# Editing a minibinder against profilin

Target, profilin: MSWQTYVDSNLLGTGKISRAAILGQQGGVWATSAGYNLSTDEQAAILKTFSDPSQAQANGIRAAGQKFFTLTANDRSVYGKKQADGIILVKTTQSVLVAEYAHPTVPGDATKIVEELADYLISVGY

Starting binder: NHHHHESEEERRKRLIFLIRMLINAIRNFIEAVRRGSSRAELEKRLRAIIKLIEQIIEVLKQQ

Folding the sequences together gives this model.
């Protein structure tokens, strides 16, 4: 299964995720949904969040020109909010899943989808 | 090297993951029907379900 299929089918295809990307922890965008463009600075900050979650707490999460306020940040997952919309960052063994959701998606539905994909990728070494 | 040497255990994990995604997609479709969602939205959700079934078939073909 290709990295783009994870984004398009298993994230966007659920109807609960509006935009998504998969970043390699050593750099690079392994896949991204149509029109979803994370800048180099945004990618670096997202990756740094997992080694220094205090940065996400202090600065929020920036993605595709938007800023989300950090609600939760630890070494595995970072959740942010922008009014009724949100962003989910989940670290796997080799990647970081980046997923946005929008009203009326229930935040818990979106986090479950992203965390389940992350668990699967970890179970097969990614 | 991450997609070319899938073990039987990794194939089983991928199959289980895809079946879970399929069950969730069917639940979401039923919910959309109950909400009276548009024909276009229902068709999009059905195409997503079909794609998951195709992915499952592809996993089953890999021996």
């Amino acid at each position: 299964m290709s990295w783009q299929t994870y984004v398009d089918s298993n994230l966007l295809g659920t109807g609960k995720i509006s935009r998504a990307a998969i970043l390699g922890q050593q750099g690079g965008v392994w896949a991204t949904s149509a029109g979803y463009n994370l800048s180099t600075d945004e990618q670096a900050a997202i990756l740094k969040t997992f080694s220094d979650p205090s940065q996400a707490q202090a600065n929020g999460i920036r993605a595709a020109g938007q800023k989300f306020f950090t609600l939760t940040a630890n070494d595995r997952s970072v959740y942010g909010k922008k009014q009724a919309d949100g962003i989910i960052l989940v670290k796997t063994t080799q990647s970081v899943l980046v997923a946005e959701y929008a009203h009326p998606t229930v935040p818990g539905d979106a986090t479950k989808i992203v965390e389940e994909l992350a668990d699967y990728l970890i179970s097969v070494g990614y | 090297n991450h997609h070319h040497h899938e073990s039987e255990e990794e194939r089983r994990k991928r199959l289980i993951f895809l079946i879970r995604m399929l069950i969730n997609a069917i639940r979401n479709f039923i919910e959309a029907v109950r909400r009276g969602s548009s024909r276009a939205e229902l068709e999009k959700r059905l195409r997503a379900i079909i794609k998951l079934i195709e992915q499952i078939i592809e996993v089953l073909k890999q021996q």

All structures and effects on binding described here are a model's predictions, presumably reasonable but never measured.

## Step 1: glutamate 10 to tryptophan

Changing the binder's glutamate 10 to tryptophan, in helix 1, came out behind the starting design in the prediction. Glu10 had rested against profilin's Val124, whereas the variant could not be placed reliably on the target. The large indole ring may have been hard to accommodate.

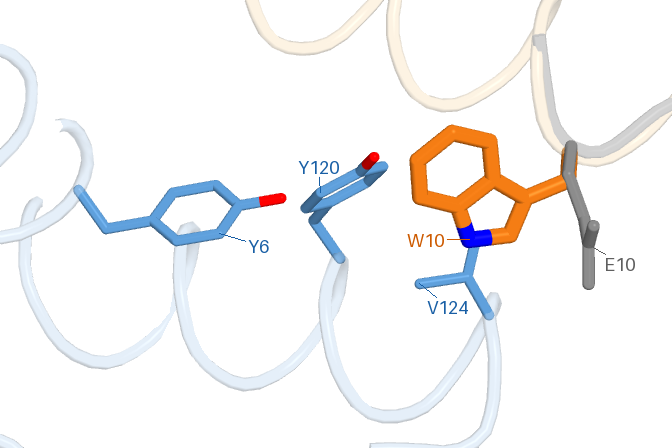
Glutamate 10 to tryptophan, overlaid on the earlier pose, with the old side chain gray, the new one orange, and profilin's Tyr6, Tyr120 and Val124 blue. Only one of the repeated predictions is pictured each time, with dashes for its possible hydrogen bonds; some don't hold up in repeat predictions, and the text doesn't count them.

## Step 2: asparagine 1 to phenylalanine

Asparagine 1 to phenylalanine, in the loop that began the binder, left the prediction about level. Asn1 had only grazed profilin's Tyr126, while Phe1 lay against both Trp3 and Tyr126. These aromatic contacts brought no clear benefit, and the starting design remained the current lead.

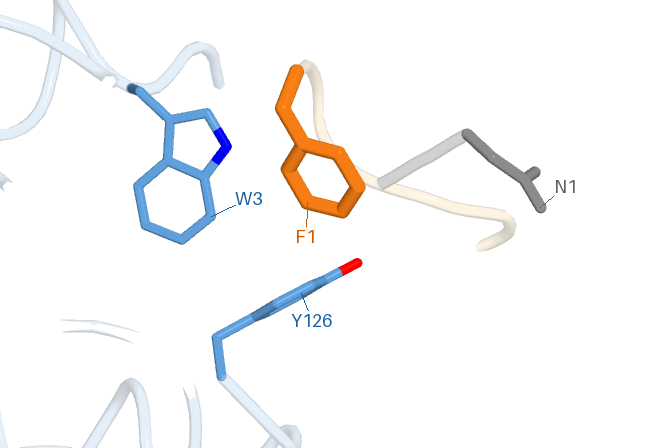
Asparagine 1 to phenylalanine beside profilin's Trp3 and Tyr126, with the old binder overlaid on the new pose.

## Step 3: lysine 13 to valine

The prediction put lysine 13 to valine, in helix 1, behind the current lead. Lys13 had hydrogen-bonded to the backbone of profilin's Ser123 and leaned on Ser123 and Val124. With valine, the binding mode became uncertain, plausibly because this short side chain offered neither the reach nor a hydrogen-bond donor.

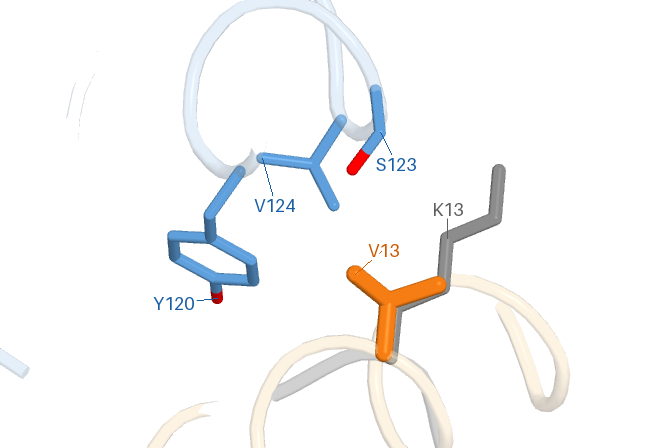
Lysine 13 to valine, overlaid on the earlier pose, near profilin's Tyr120, Ser123 and Val124.

## Step 4: arginine 45 to tyrosine

In helix 2, arginine 45 to tyrosine came out far ahead in the prediction and became the current lead. Arg45 had merely brushed profilin's Thr14 and Gly15, but Tyr45 settled against Lys16. An aromatic ring can lie along a lysine's hydrocarbon stem, and removing a positive charge there may also have helped. Elsewhere, the binder's Lys44 gained contact with profilin's Gly15, although like charges also drew together: binder Glu31 near target Asp109, and binder Arg35 near target Lys16.

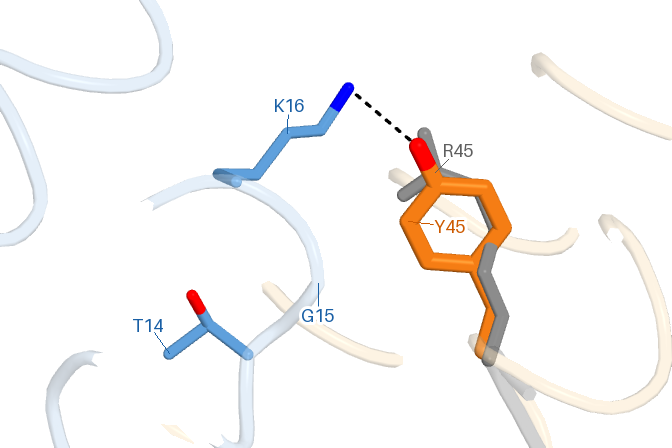
Arginine 45 to tyrosine beside profilin's Thr14, Gly15 and Lys16, with the old binder overlaid on the new pose.

## Step 5: alanine 25 to phenylalanine

Alanine 25 to phenylalanine, in helix 1, fell far behind in the prediction. Ala25 had made no consistent target contact, and Phe25 reached profilin's Thr14. However, the binder's Asn28 and Lys44 lost their contacts with profilin's Lys16 and Gly15, respectively, and binder Glu31 moved away from target Asp109. The ring may have wedged the surfaces apart.

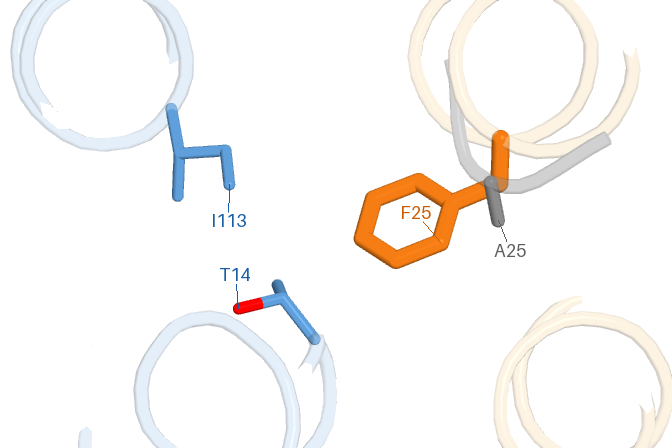
Alanine 25 to phenylalanine, with profilin's Thr14 and Ile113.

## Step 6: arginine 20 to alanine

Trimming arginine 20 to alanine, also in helix 1, put the design far behind in the prediction. Arg20 had no stable partner on profilin, yet the variant lacked a dependable placement. The contacts did not explain this result.

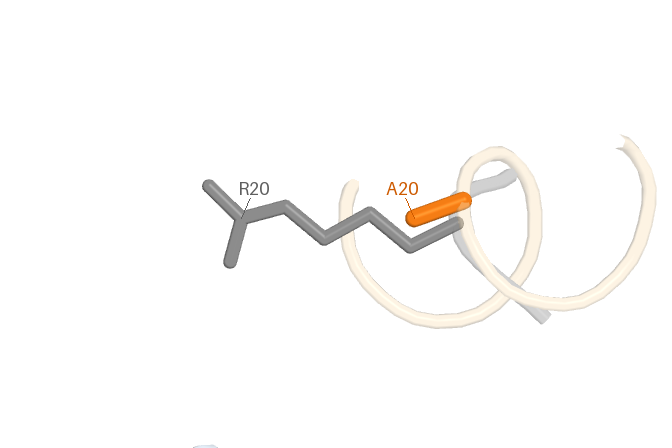
Arginine 20 to alanine, overlaid on the earlier pose, with no profilin residue near enough to draw.

## Step 7: asparagine 24 to tryptophan

With asparagine 24 changed to tryptophan in helix 1, the design came out far behind in the prediction. Asn24 had lightly touched profilin's Lys112 and Ile113, and the variant gave no convincing bound arrangement. There was probably too little room for so large a ring.

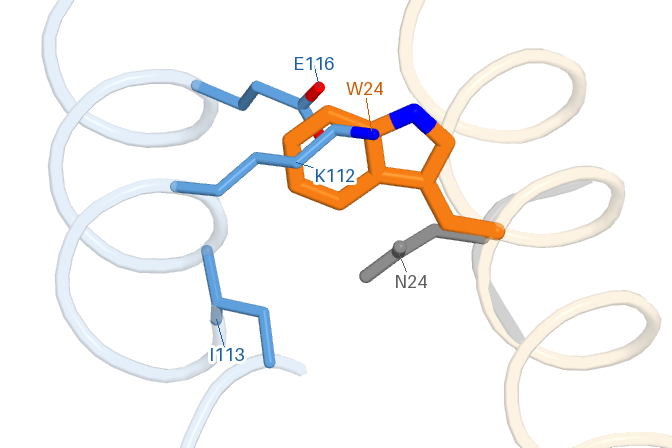
Asparagine 24 to tryptophan, overlaid on the earlier pose, near profilin's Lys112, Ile113 and Glu116.

## Step 8: glutamine 55 to methionine

Glutamine 55 to methionine, in helix 2, finished far behind the current lead in the prediction. Gln55 had touched profilin's Met1 and hydrogen-bonded to Ser9 and Asn10. Methionine, similar in size but lacking the amide, kept only the Met1 contact. The binder's Lys44 and Tyr45 also came away from profilin's Gly15 and Lys16, suggesting that the hydrogen bonds had helped position helix 2.

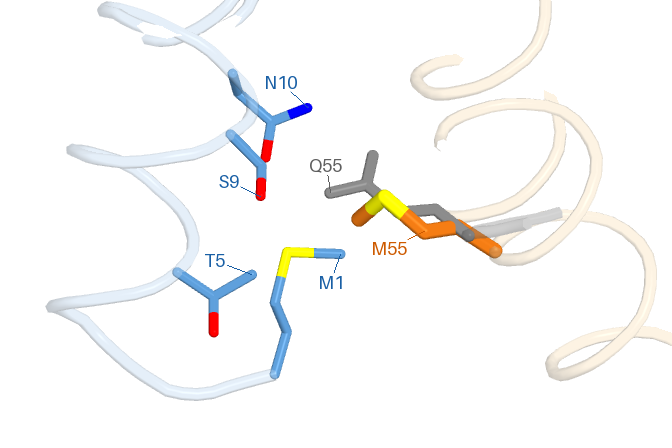
Glutamine 55 to methionine, with profilin's Met1, Thr5, Ser9 and Asn10.

## Step 9: leucine 18 to phenylalanine

The prediction placed leucine 18 to phenylalanine, in helix 1, far behind. In the current lead, Leu18 had only skimmed profilin's Met1 and Asn10. With phenylalanine the complex could not be modelled with confidence, perhaps because the rigid ring crowded the interface or the binder's own helices.

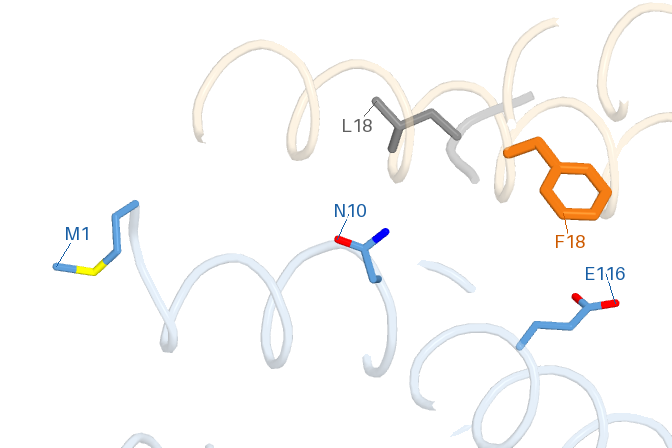
Leucine 18 to phenylalanine, with profilin's Met1, Asn10 and Glu116.

## Step 10: arginine 20 to lysine

Arginine 20 to lysine came out ahead in the prediction and joined Tyr45 in the current lead. Where arginine had made no lasting contact, Lys20 just reached profilin's Glu116. Together with the alanine result, this suggested that a positive charge was useful near that acidic residue, and that lysine presented it better.

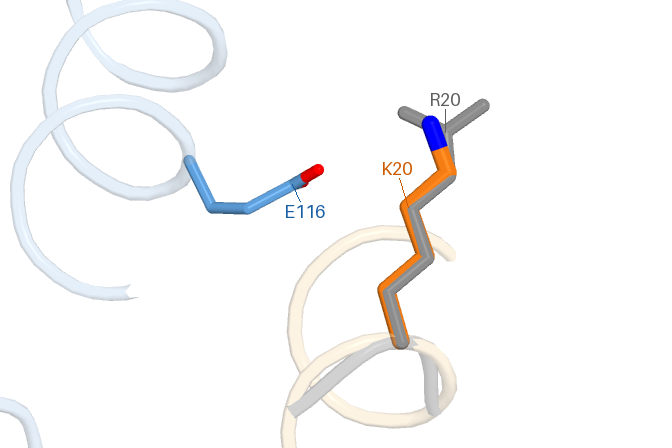
Arginine 20 to lysine, with profilin's Glu116.

## Step 11: glutamine 55 to methionine, alongside Lys20

Repeated with Lys20 in place, glutamine 55 to methionine again came out far behind in the prediction. Gln55 had been hydrogen-bonded to profilin's Ser9 and Asn10, and this time the variant had no trustworthy position on the target. That strengthened the case for the polar amide.

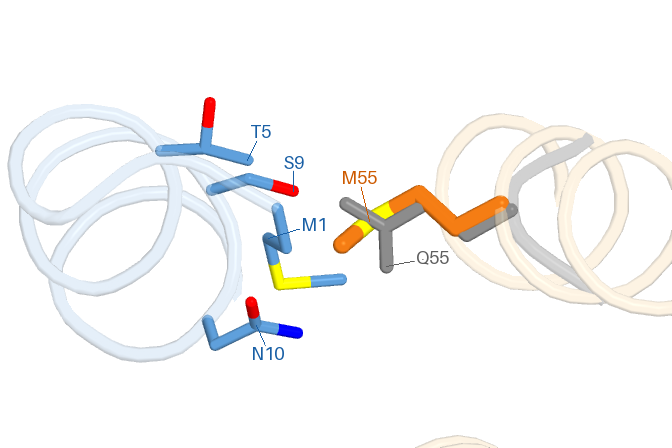
Glutamine 55 to methionine, overlaid on the earlier pose, near profilin's Met1, Thr5, Ser9 and Asn10.

## Step 12: arginine 14 to glycine

Changing arginine 14 to glycine in helix 1 left the design far behind in the prediction. Arg14 had lain against profilin's Met1 and Tyr120, and without it the binder's placement was doubtful. Glycine removes the side chain and tends to destabilize helices, so either effect could have contributed.

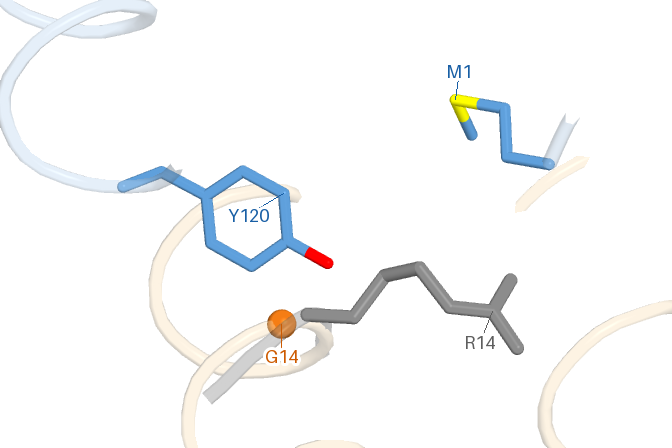
Arginine 14 to glycine, overlaid on the earlier pose, near profilin's Met1 and Tyr120.

## Step 13: leucine 22 to alanine

Leucine 22 to alanine, in helix 1, landed far behind in the prediction. Neither residue made a consistent contact with profilin, so the interface offered no explanation. Leucine may instead have supported the packing between the binder's helices.

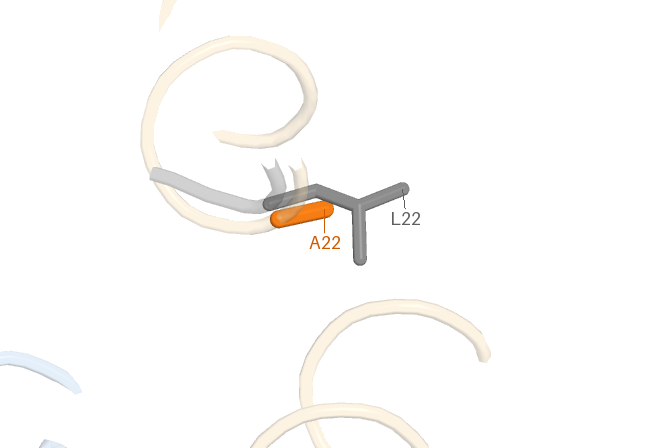
Leucine 22 to alanine, with no profilin residue close enough to show.

## Step 14: asparagine 24 to isoleucine

Editing asparagine 24 to isoleucine moved the design ahead in the prediction, and the edit was carried forward. In the previous lead, Asn24 had hydrogen-bonded to profilin's Lys112. Ile24 traded that bond for packing against Lys112 and Ile113. Given the tryptophan result, this patch seemed to suit a nonpolar side chain of moderate size.

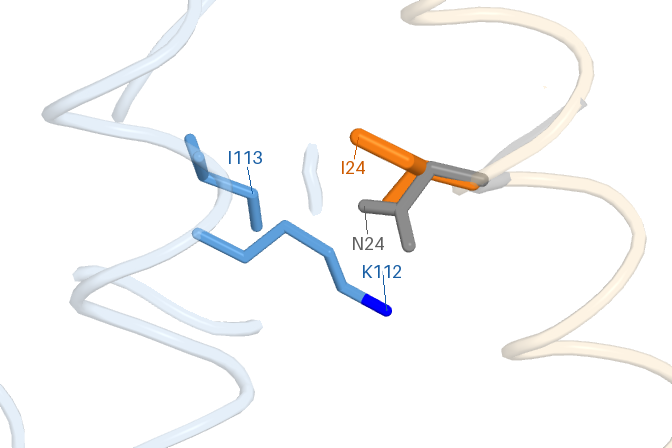
Asparagine 24 to isoleucine, with profilin's Lys112 and Ile113.

## Step 15: alanine 48 to threonine

In helix 2, alanine 48 to threonine came out far behind in the prediction. Ala48 had made only glancing contact with profilin's Gly13 and Thr14, while Thr48 pressed against Gly13 and hydrogen-bonded to its backbone. Meanwhile, binder Lys44 lost contact with target Gly15, and binder Gln55 lost its hydrogen bond to target Asn10. The branched side chain may have nudged the helix out of position.

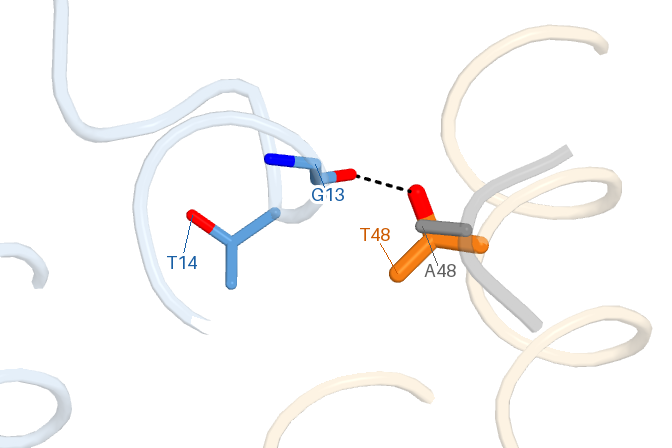
Alanine 48 to threonine, with profilin's Gly13 and Thr14.

## Step 16: glutamate 10 to isoleucine

Glutamate 10 to isoleucine ran about even with the current lead in the prediction and was not kept. Glu10 had sat against profilin's Val124, which Ile10 scarcely reached. The position apparently did not require a negative charge, although it had tolerated tryptophan less well.

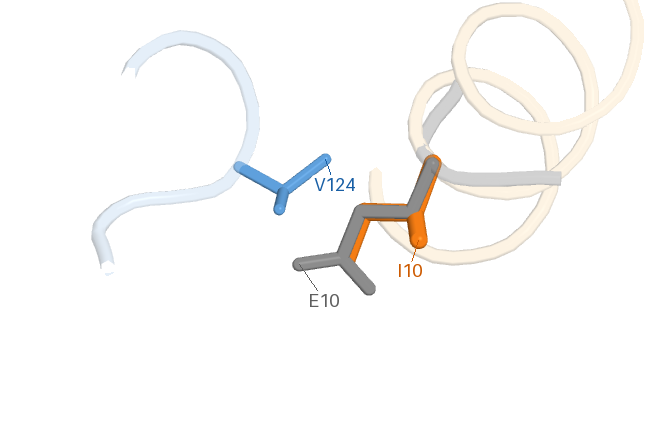
Glutamate 10 to isoleucine, with profilin's Val124.

## The resulting design

The best design combined arginine 45 to tyrosine, arginine 20 to lysine and asparagine 24 to isoleucine. It came out far ahead of the start in the prediction, with a confidently modelled interface.

Final binder: NHHHHESEEERRKRLIFLIKMLIIAIRNFIEAVRRGSSRAELEKYLRAIIKLIEQIIEVLKQQ

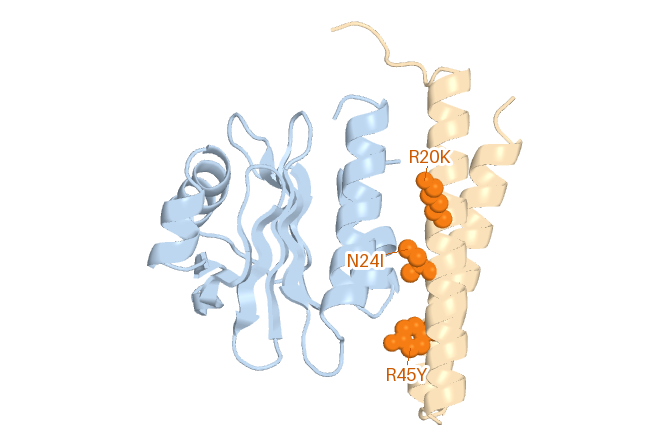
The final complex, with profilin pale blue, the binder pale orange, and side chains that differ from the start as orange spheres.

## What profilin wants from a binder

In the final model, helix 1 carried much of the interface. Its nonpolar Phe17 lay against profilin's Asn10, Glu116, Leu117 and Tyr120, and its Met21 against Asn10 and Glu116, though neither position was edited. Around them, the predictions favored long side chains: Lys13 to hydrogen-bond to the backbone of profilin's Ser123, Arg14 to cover profilin's Tyr120, and Lys20, which ultimately formed a salt bridge with profilin's Glu116. Binder position 24 did best with a medium-sized nonpolar residue against the target's Lys112 and Ile113.

On helix 2, the predictions favored an aromatic Tyr45 against profilin's Gly15 and Lys16, and the amide of Gln55 for hydrogen bonds to profilin's Ser9 and Asn10.

They disfavored bulky rings at binder positions 10, 18, 24 and 25, threonine in place of the small Ala48, methionine at 55, and short replacements at 13, 14, 20 and 22. Overall, they favored new contacts only when the existing packing and hydrogen bonds elsewhere survived.